# Mutating a minibinder against a DUF5666 domain-containing protein

The target is a DUF5666 domain-containing protein.

Target sequence: MATQIAGPVRLPDGTIPAHGRVIFRPKNGGIVGATTISGGPVVAPISGAGMIDVELVGRAGGVPYTVTVEHWSEAENRLVTTMLPDVVPTGAAGPFTLMDLVAVEIPRDARSEATWKRGDTINIGGQWIDEFGRPVDLTGMTVSAAMRGPDGITRPLTVHVSDAVKGMLEISMSAGLSAQLPLGAHWVDVKVTSGVRISRTQSGTIHIVREVTP

Starting binder: SWRRWMRRARKIIEKIAREFEKNGWEVELYEKDNGFKLVARKGDEIVIVWLLIADDGNMVITSVKKNLKEEARR

Backbone model:
Amino acid sequence: MATQIAGPVRLPDGTIPAHGRVIFRPKNGGIVGATTISGGPVVAPISGAGMIDVELVGRAGGVPYTVTVEHWSEAENRLVTTMLPDVVPTGAAGPFTLMDLVAVEIPRDARSEATWKRGDTINIGGQWIDEFGRPVDLTGMTVSAAMRGPDGITRPLTVHVSDAVKGMLEISMSAGLSAQLPLGAHWVDVKVTSGVRISRTQSGTIHIVREVTP
Amino acid sequence: SWRRWMRRARKIIEKIAREFEKNGWEVELYEKDNGFKLVARKGDEIVIVWLLIADDGNMVITSVKKNLKEEARR
């Protein structure tokens, strides 16, 4: 069954390329992958308006594809290739955007991944420490966190400093706000501001998966 | 420097791993480009710990605790 993908191609930095092409390759070599591979990768030209319109083979449970964008980089003055999140068309007719079909990353071993269902309250405990493992006193400092989704939108997380002297904090998002998250991997960092000094962690990843119970 | 910060972060997360092991948890430790991830399991309980290194050499340790039977029921 065919699923139509139509609409803008959005790169991870939020920009929309005016030219190039999007290349869809089935990820797995199973029955679904074999069906898609028989025609090779599916290539969707990007219009001058940054739009694609393409059909992919889908089925109940989804058919995972890698998504690669070949586009002109103004900053580098050359063609570059950018990986986008995987998509998992189900055979529903559409039209869908790429973002609508972003793969819900279902880890092979869900026990080893930090995963929340869309609409769950997100709670993460934390502690700010120095390079020797000693707690950092956060008194008088501002601590914030944010996550950037596959849609390129950065959303704030709530940070509560539960014990400033010991660097203890809780990072959260309400169920109402998490219900609005796009599915897939989100990049998260934590920022501490002390006067004019700003420090950020490296970006980590959390995963938002489709809920079963509405 | 990044290499020094990663060496120190490893010592910290390994100490945490040993504390989990002393308390009967089965521990897996992963080195990542951004720091470390630790997964501790005991029965149906899972604790996932991330140690994310900051650009000044400080770090944040975060953790999430889940119960696999409660998660399956949702």

Every structure and outcome here comes from prediction, and no affinity has been measured.

## 1. What do Ile61→Leu and Lys66→Phe do to the binder?

Result: The variant outperforms the start in silico and becomes the current lead.

Both mutations sit on the binder's fourth strand. Lys66 hydrogen-bonds to the backbone of target Thr115, whereas Phe66 lays its ring against Arg111, Ala114, Thr115 and Trp116. Leu61 keeps the backbone pairing with target Gln127 but loses Ile129. The broader packing at 66 may help, though neither mutation is tested alone.

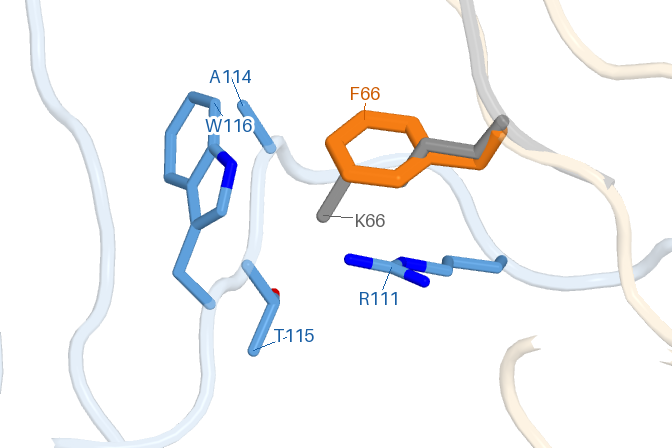
Lys66→Phe beside target Arg111, Ala114, Thr115 and Trp116, with the old side chain gray, the new one orange and target residues blue. These views use one predicted model apiece and draw its polar contacts as dashes; the discussion ignores those that don't recur across predictions.

## 2. How do Ala54→Glu and Arg74→Lys fare?

Result: By the model, this variant is far less likely to bind than the current lead.

No reliable placement emerges. In the lead, third-strand Ala54 nestles against target Trp128 and Thr201, while terminal Arg74 forms a salt bridge with Asp120. Lysine preserves that charge, so a larger, charged glutamate at 54 is the likelier problem.

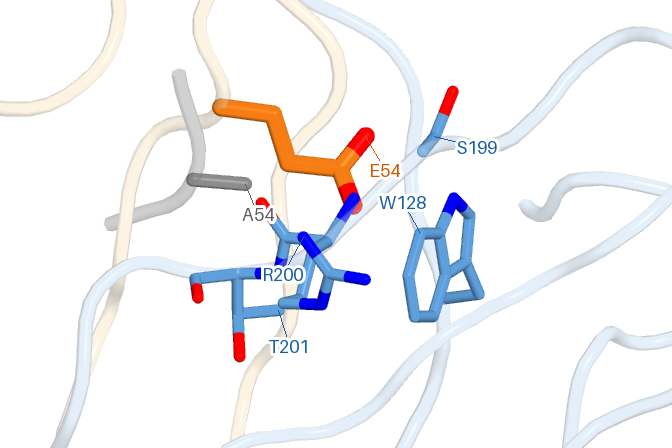
Ala54→Glu near target Trp128, Ser199, Arg200 and Thr201.

## 3. What happens with Arg41→Phe and Val64→Leu?

Result: The pair underperforms the current lead in silico.

On the second strand, Phe41 rests against target Arg111 but cannot reproduce arginine's salt bridge with Asp109. Leu64 stays on target Trp116 and trades Ile124 for Ala114, while binder Phe66 loses Ala114 and Trp116. The missing charge pair or the disturbed packing could be responsible.

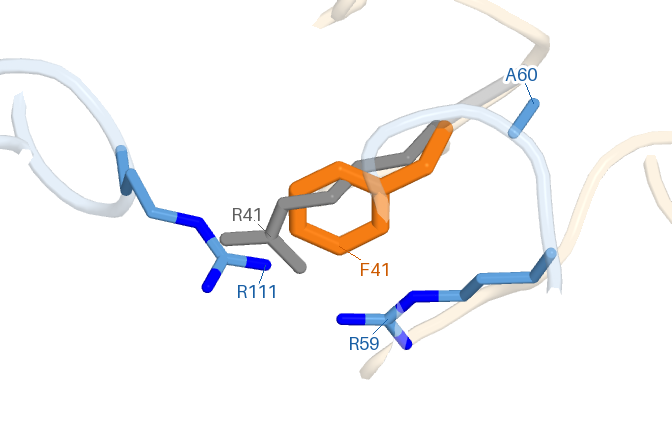
Arg41→Phe with target Arg59, Ala60 and Arg111.

## 4. What about Tyr30→Phe and Val60→Leu?

Result: These mutations are predicted to stabilize the complex, and both carry forward into the current lead.

Fourth-strand Val60 touches target Trp128 and Thr201. The longer leucine keeps both and also reaches Gly126, Leu169 and Val190, apparently filling a hydrophobic pocket. First-strand Phe30 gives up tyrosine's contact with target Asn28 and finds no lasting replacement. Leu60 is the more plausible contributor, but its effect is not isolated.

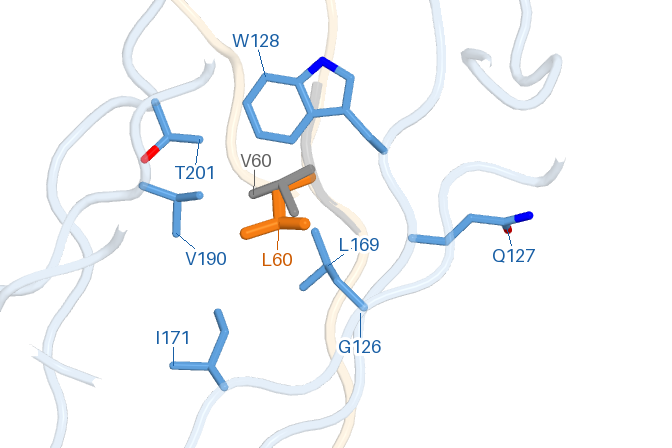
Val60→Leu among target Gly126, Trp128, Leu169, Ile171, Val190 and Thr201.

## 5. Where do Ala54→Gly and Asn58→Glu take the design?

Result: The model rates it less likely to bind than the current lead.

Glu58, on the fourth strand, stays against target Trp128, adding a hydrogen bond to it and a salt bridge with Arg197. Gly54, however, lacks alanine's methyl group and only grazes the target, and binder Asp55 loses its hold on Ser199. Those losses may outweigh the polar gains.

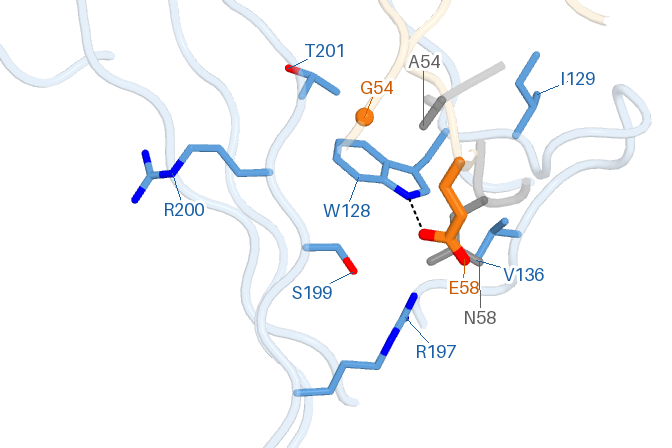
Asn58→Glu and Ala54→Gly near target Trp128, Arg197, Ser199 and Thr201.

## 6. What follows from Asn58→Leu and Ser63→Ala?

Result: The combination is predicted to destabilize the complex severely.

The binder settles differently. Leu58 leaves target Trp128 for Ile129, and Ala63 touches Trp116 but drops serine's backbone pairing with Gly125. The fourth strand seems to sit less well along the target's strand, and either mutation could be the cause.

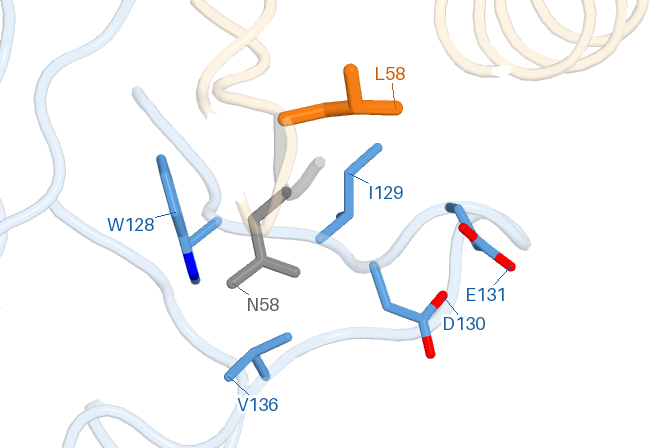
Asn58→Leu near target Trp128, Ile129, Asp130, Glu131 and Val136.

## 7. How does the binder take Leu52→Tyr and Asn58→Tyr?

Result: It performs about level with the current lead in silico, so the lead stays.

Third-strand Tyr52 keeps target Gly204 and adds Thr201. Tyr58 holds on to Trp128 while extending to Asp130, Val136 and Arg197. Both rings find room, but the extra packing may be offset as binder Arg4 loses Glu131 and Asp55 loses Ser199.

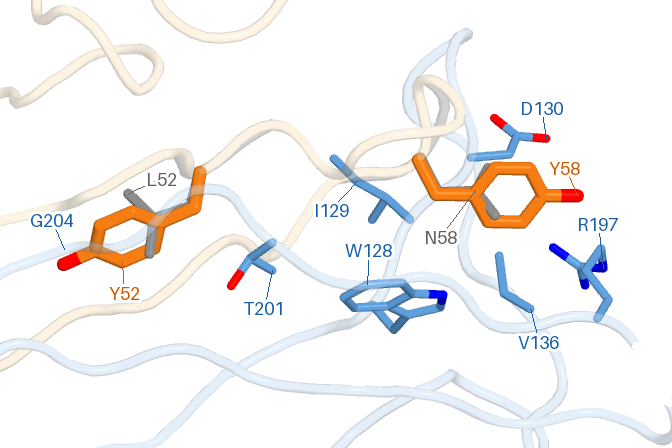
Asn58→Tyr and Leu52→Tyr with target Trp128, Asp130, Val136, Arg197, Thr201 and Gly204.

## 8. What is the effect of Ala54→Glu and Met59→Lys?

Result: The variant falls far below the current lead in silico.

The model cannot place it with any certainty. Fourth-strand Met59 normally lies against target Ile129 and Glu131, and lysine puts a charge there. Still, this outcome repeats trial 2 with a different partner mutation, strengthening the inference that glutamate fits poorly beside target Trp128 and Thr201.

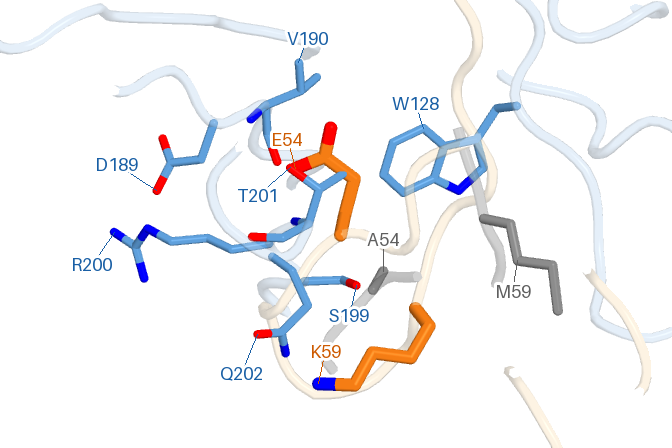
Met59→Lys and Ala54→Glu laid onto the lead's pose, near target Trp128, Val190, Arg200 and Thr201.

## 9. What comes of Arg4→Gly and Phe66→Leu?

Result: Predicted stability is essentially unchanged, and the current lead stays.

Gly4 removes a salt bridge from the first helix to target Glu131, which binder Trp5 and Arg8 still hold. By now Phe66 touches only target Ala114, and leucine makes no persistent contact. Neither original side chain appears essential in this lead.

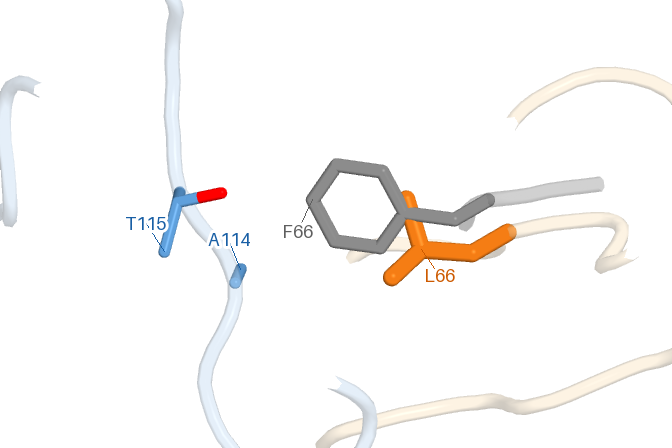
Phe66→Leu beside target Ala114 and Thr115.

## 10. How do Arg4→Tyr and Asn58→Val compare with the lead?

Result: They make binding much less likely, by the model.

Tyr4 swaps the salt bridge with target Glu131 for a hydrogen bond. Val58 moves from Trp128 to Ile129, the binder repositions, and Asp55 loses its backbone pairing with target Arg200. The echo of Leu58 suggests that aliphatic side chains suit this position poorly, although neither is tested alone.

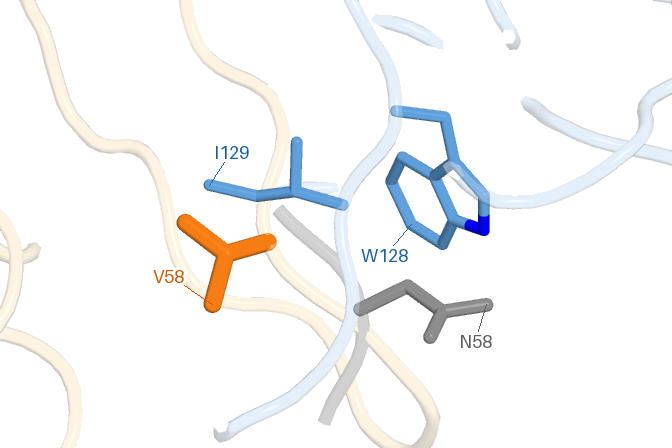
Asn58→Val with target Trp128 and Ile129.

## 11. What changes with Leu52→Ser and Ser63→Asn?

Result: The model finds binding about as likely as before, leaving the current lead in place.

Ser52 trades leucine's contact with target Gly204 for Thr201 and hydrogen bonds to the backbone of Gln202 and Ser203. Binder Trp2 and Asn34 lose some contacts with that same loop, perhaps cancelling the gain. Asn63 preserves the backbone pairing with target Gly125.

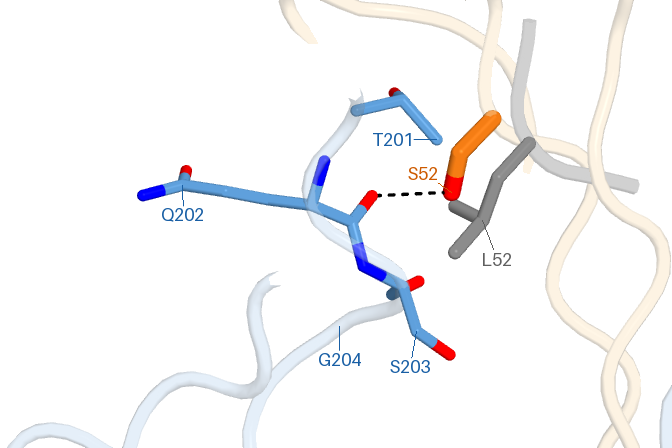
Leu52→Ser beside target Thr201, Gln202, Ser203 and Gly204.

## 12. What do Trp2→Thr and Leu60→Glu bring?

Result: The variant underperforms the current lead by a wide margin in silico.

The prediction yields no dependable binding arrangement. Glu60 would bury a charge among target Trp128, Leu169 and Val190, which is usually costly. Replacing Trp2 also removes the first-helix ring that rests on target Gln202, so the blame may be shared.

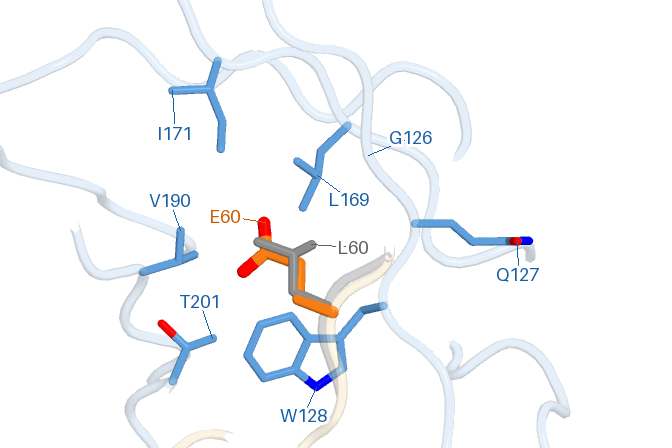
Leu60→Glu laid onto the lead's pose, among target Trp128, Leu169, Ile171 and Val190.

## 13. How do Asn34→Glu and Asp55→Glu play out?

Result: They leave predicted stability much the same, and the current lead is retained.

Both are loop positions. Glu34 loses a hydrogen bond to target Ser203 but lies along Gln202, Ser203 and Gly204. Glu55 lets go of Ser199 while keeping the backbone hydrogen bonds with Arg200, which suggests that the Ser199 contact is dispensable.

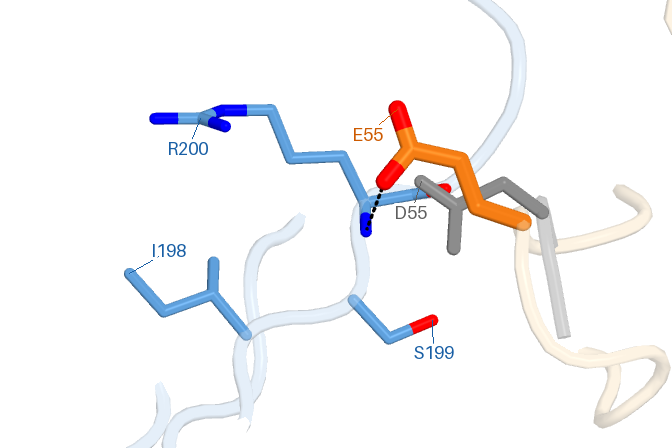
Asp55→Glu near target Ile198, Ser199 and Arg200.

## 14. What happens with Arg8→Lys and Met59→Arg?

Result: A less stable complex is predicted than with the current lead.

On the first helix, Lys8 keeps the salt bridge with target Glu131 but no longer touches Phe132, and binder Trp5 loses its hydrogen bond to Glu131. Arg59 retains methionine's contacts. A looser helix or the added charge beside target Ile129 might explain the decline.

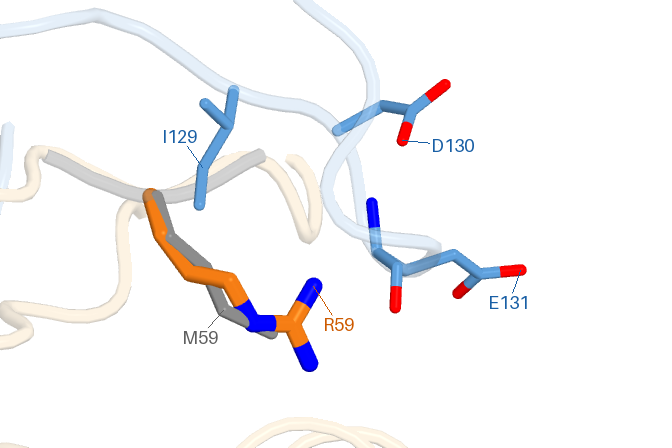
Met59→Arg with target Ile129, Asp130 and Glu131.

## 15. What about Leu51→Phe and Leu60→Ile?

Result: This pair is predicted to destabilize the complex substantially.

Third-strand Phe51 leans on target Ile129, which leucine only brushes. Ile60 still occupies the pocket but loses Gly126, and binder Arg4 loses its salt bridge with Glu131. These modest contact changes do not explain so large a drop.

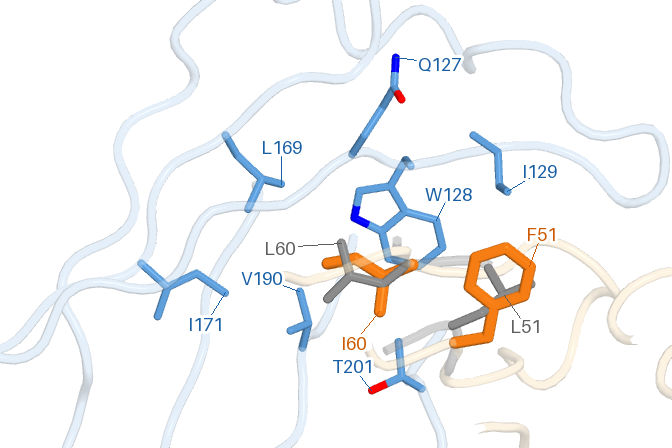
Leu60→Ile and Leu51→Phe near target Trp128, Ile129, Leu169, Val190 and Thr201.

## The final design

The best design overall comes from trial 4 and carries Tyr30→Phe, Val60→Leu, Ile61→Leu and Lys66→Phe. It outperforms the start in silico, with a confidently predicted interface.

Final binder: SWRRWMRRARKIIEKIAREFEKNGWEVELFEKDNGFKLVARKGDEIVIVWLLIADDGNMLLTSVKFNLKEEARR

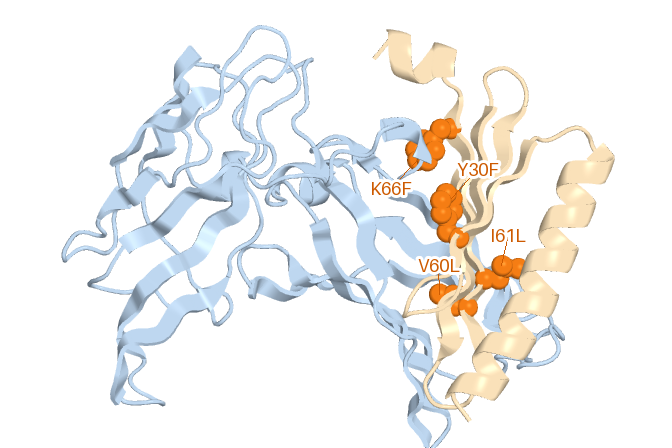
The final complex, with the target pale blue, the binder pale orange and the side chains that differ from the start as orange spheres.

## What this target wants from a binder

The predictions favor backbone pairing on two fronts: binder positions 59, 61 and 63 with target Ile129, Gln127 and Gly125, and positions 53 and 55 with Gln202 and Arg200. Between them, they favor leucine at 60, in the pocket of target Trp128, Leu169 and Val190, and a small alanine at 54. Position 58 does best with asparagine or tyrosine, both of which stay against Trp128.

Around that core, the favored designs keep binder Arg8 on target Glu131 and Phe132, Arg41 paired with Asp109, methionine at 59 and valine at 64. Positions 34, 52, 55 and 66 appear more forgiving.

Because the mutations come in pairs, individual effects remain inferences. With that caveat, the predictions argue most strongly against glutamate at 54 or 60, leucine or valine at 58, and combining Phe51 with Ile60.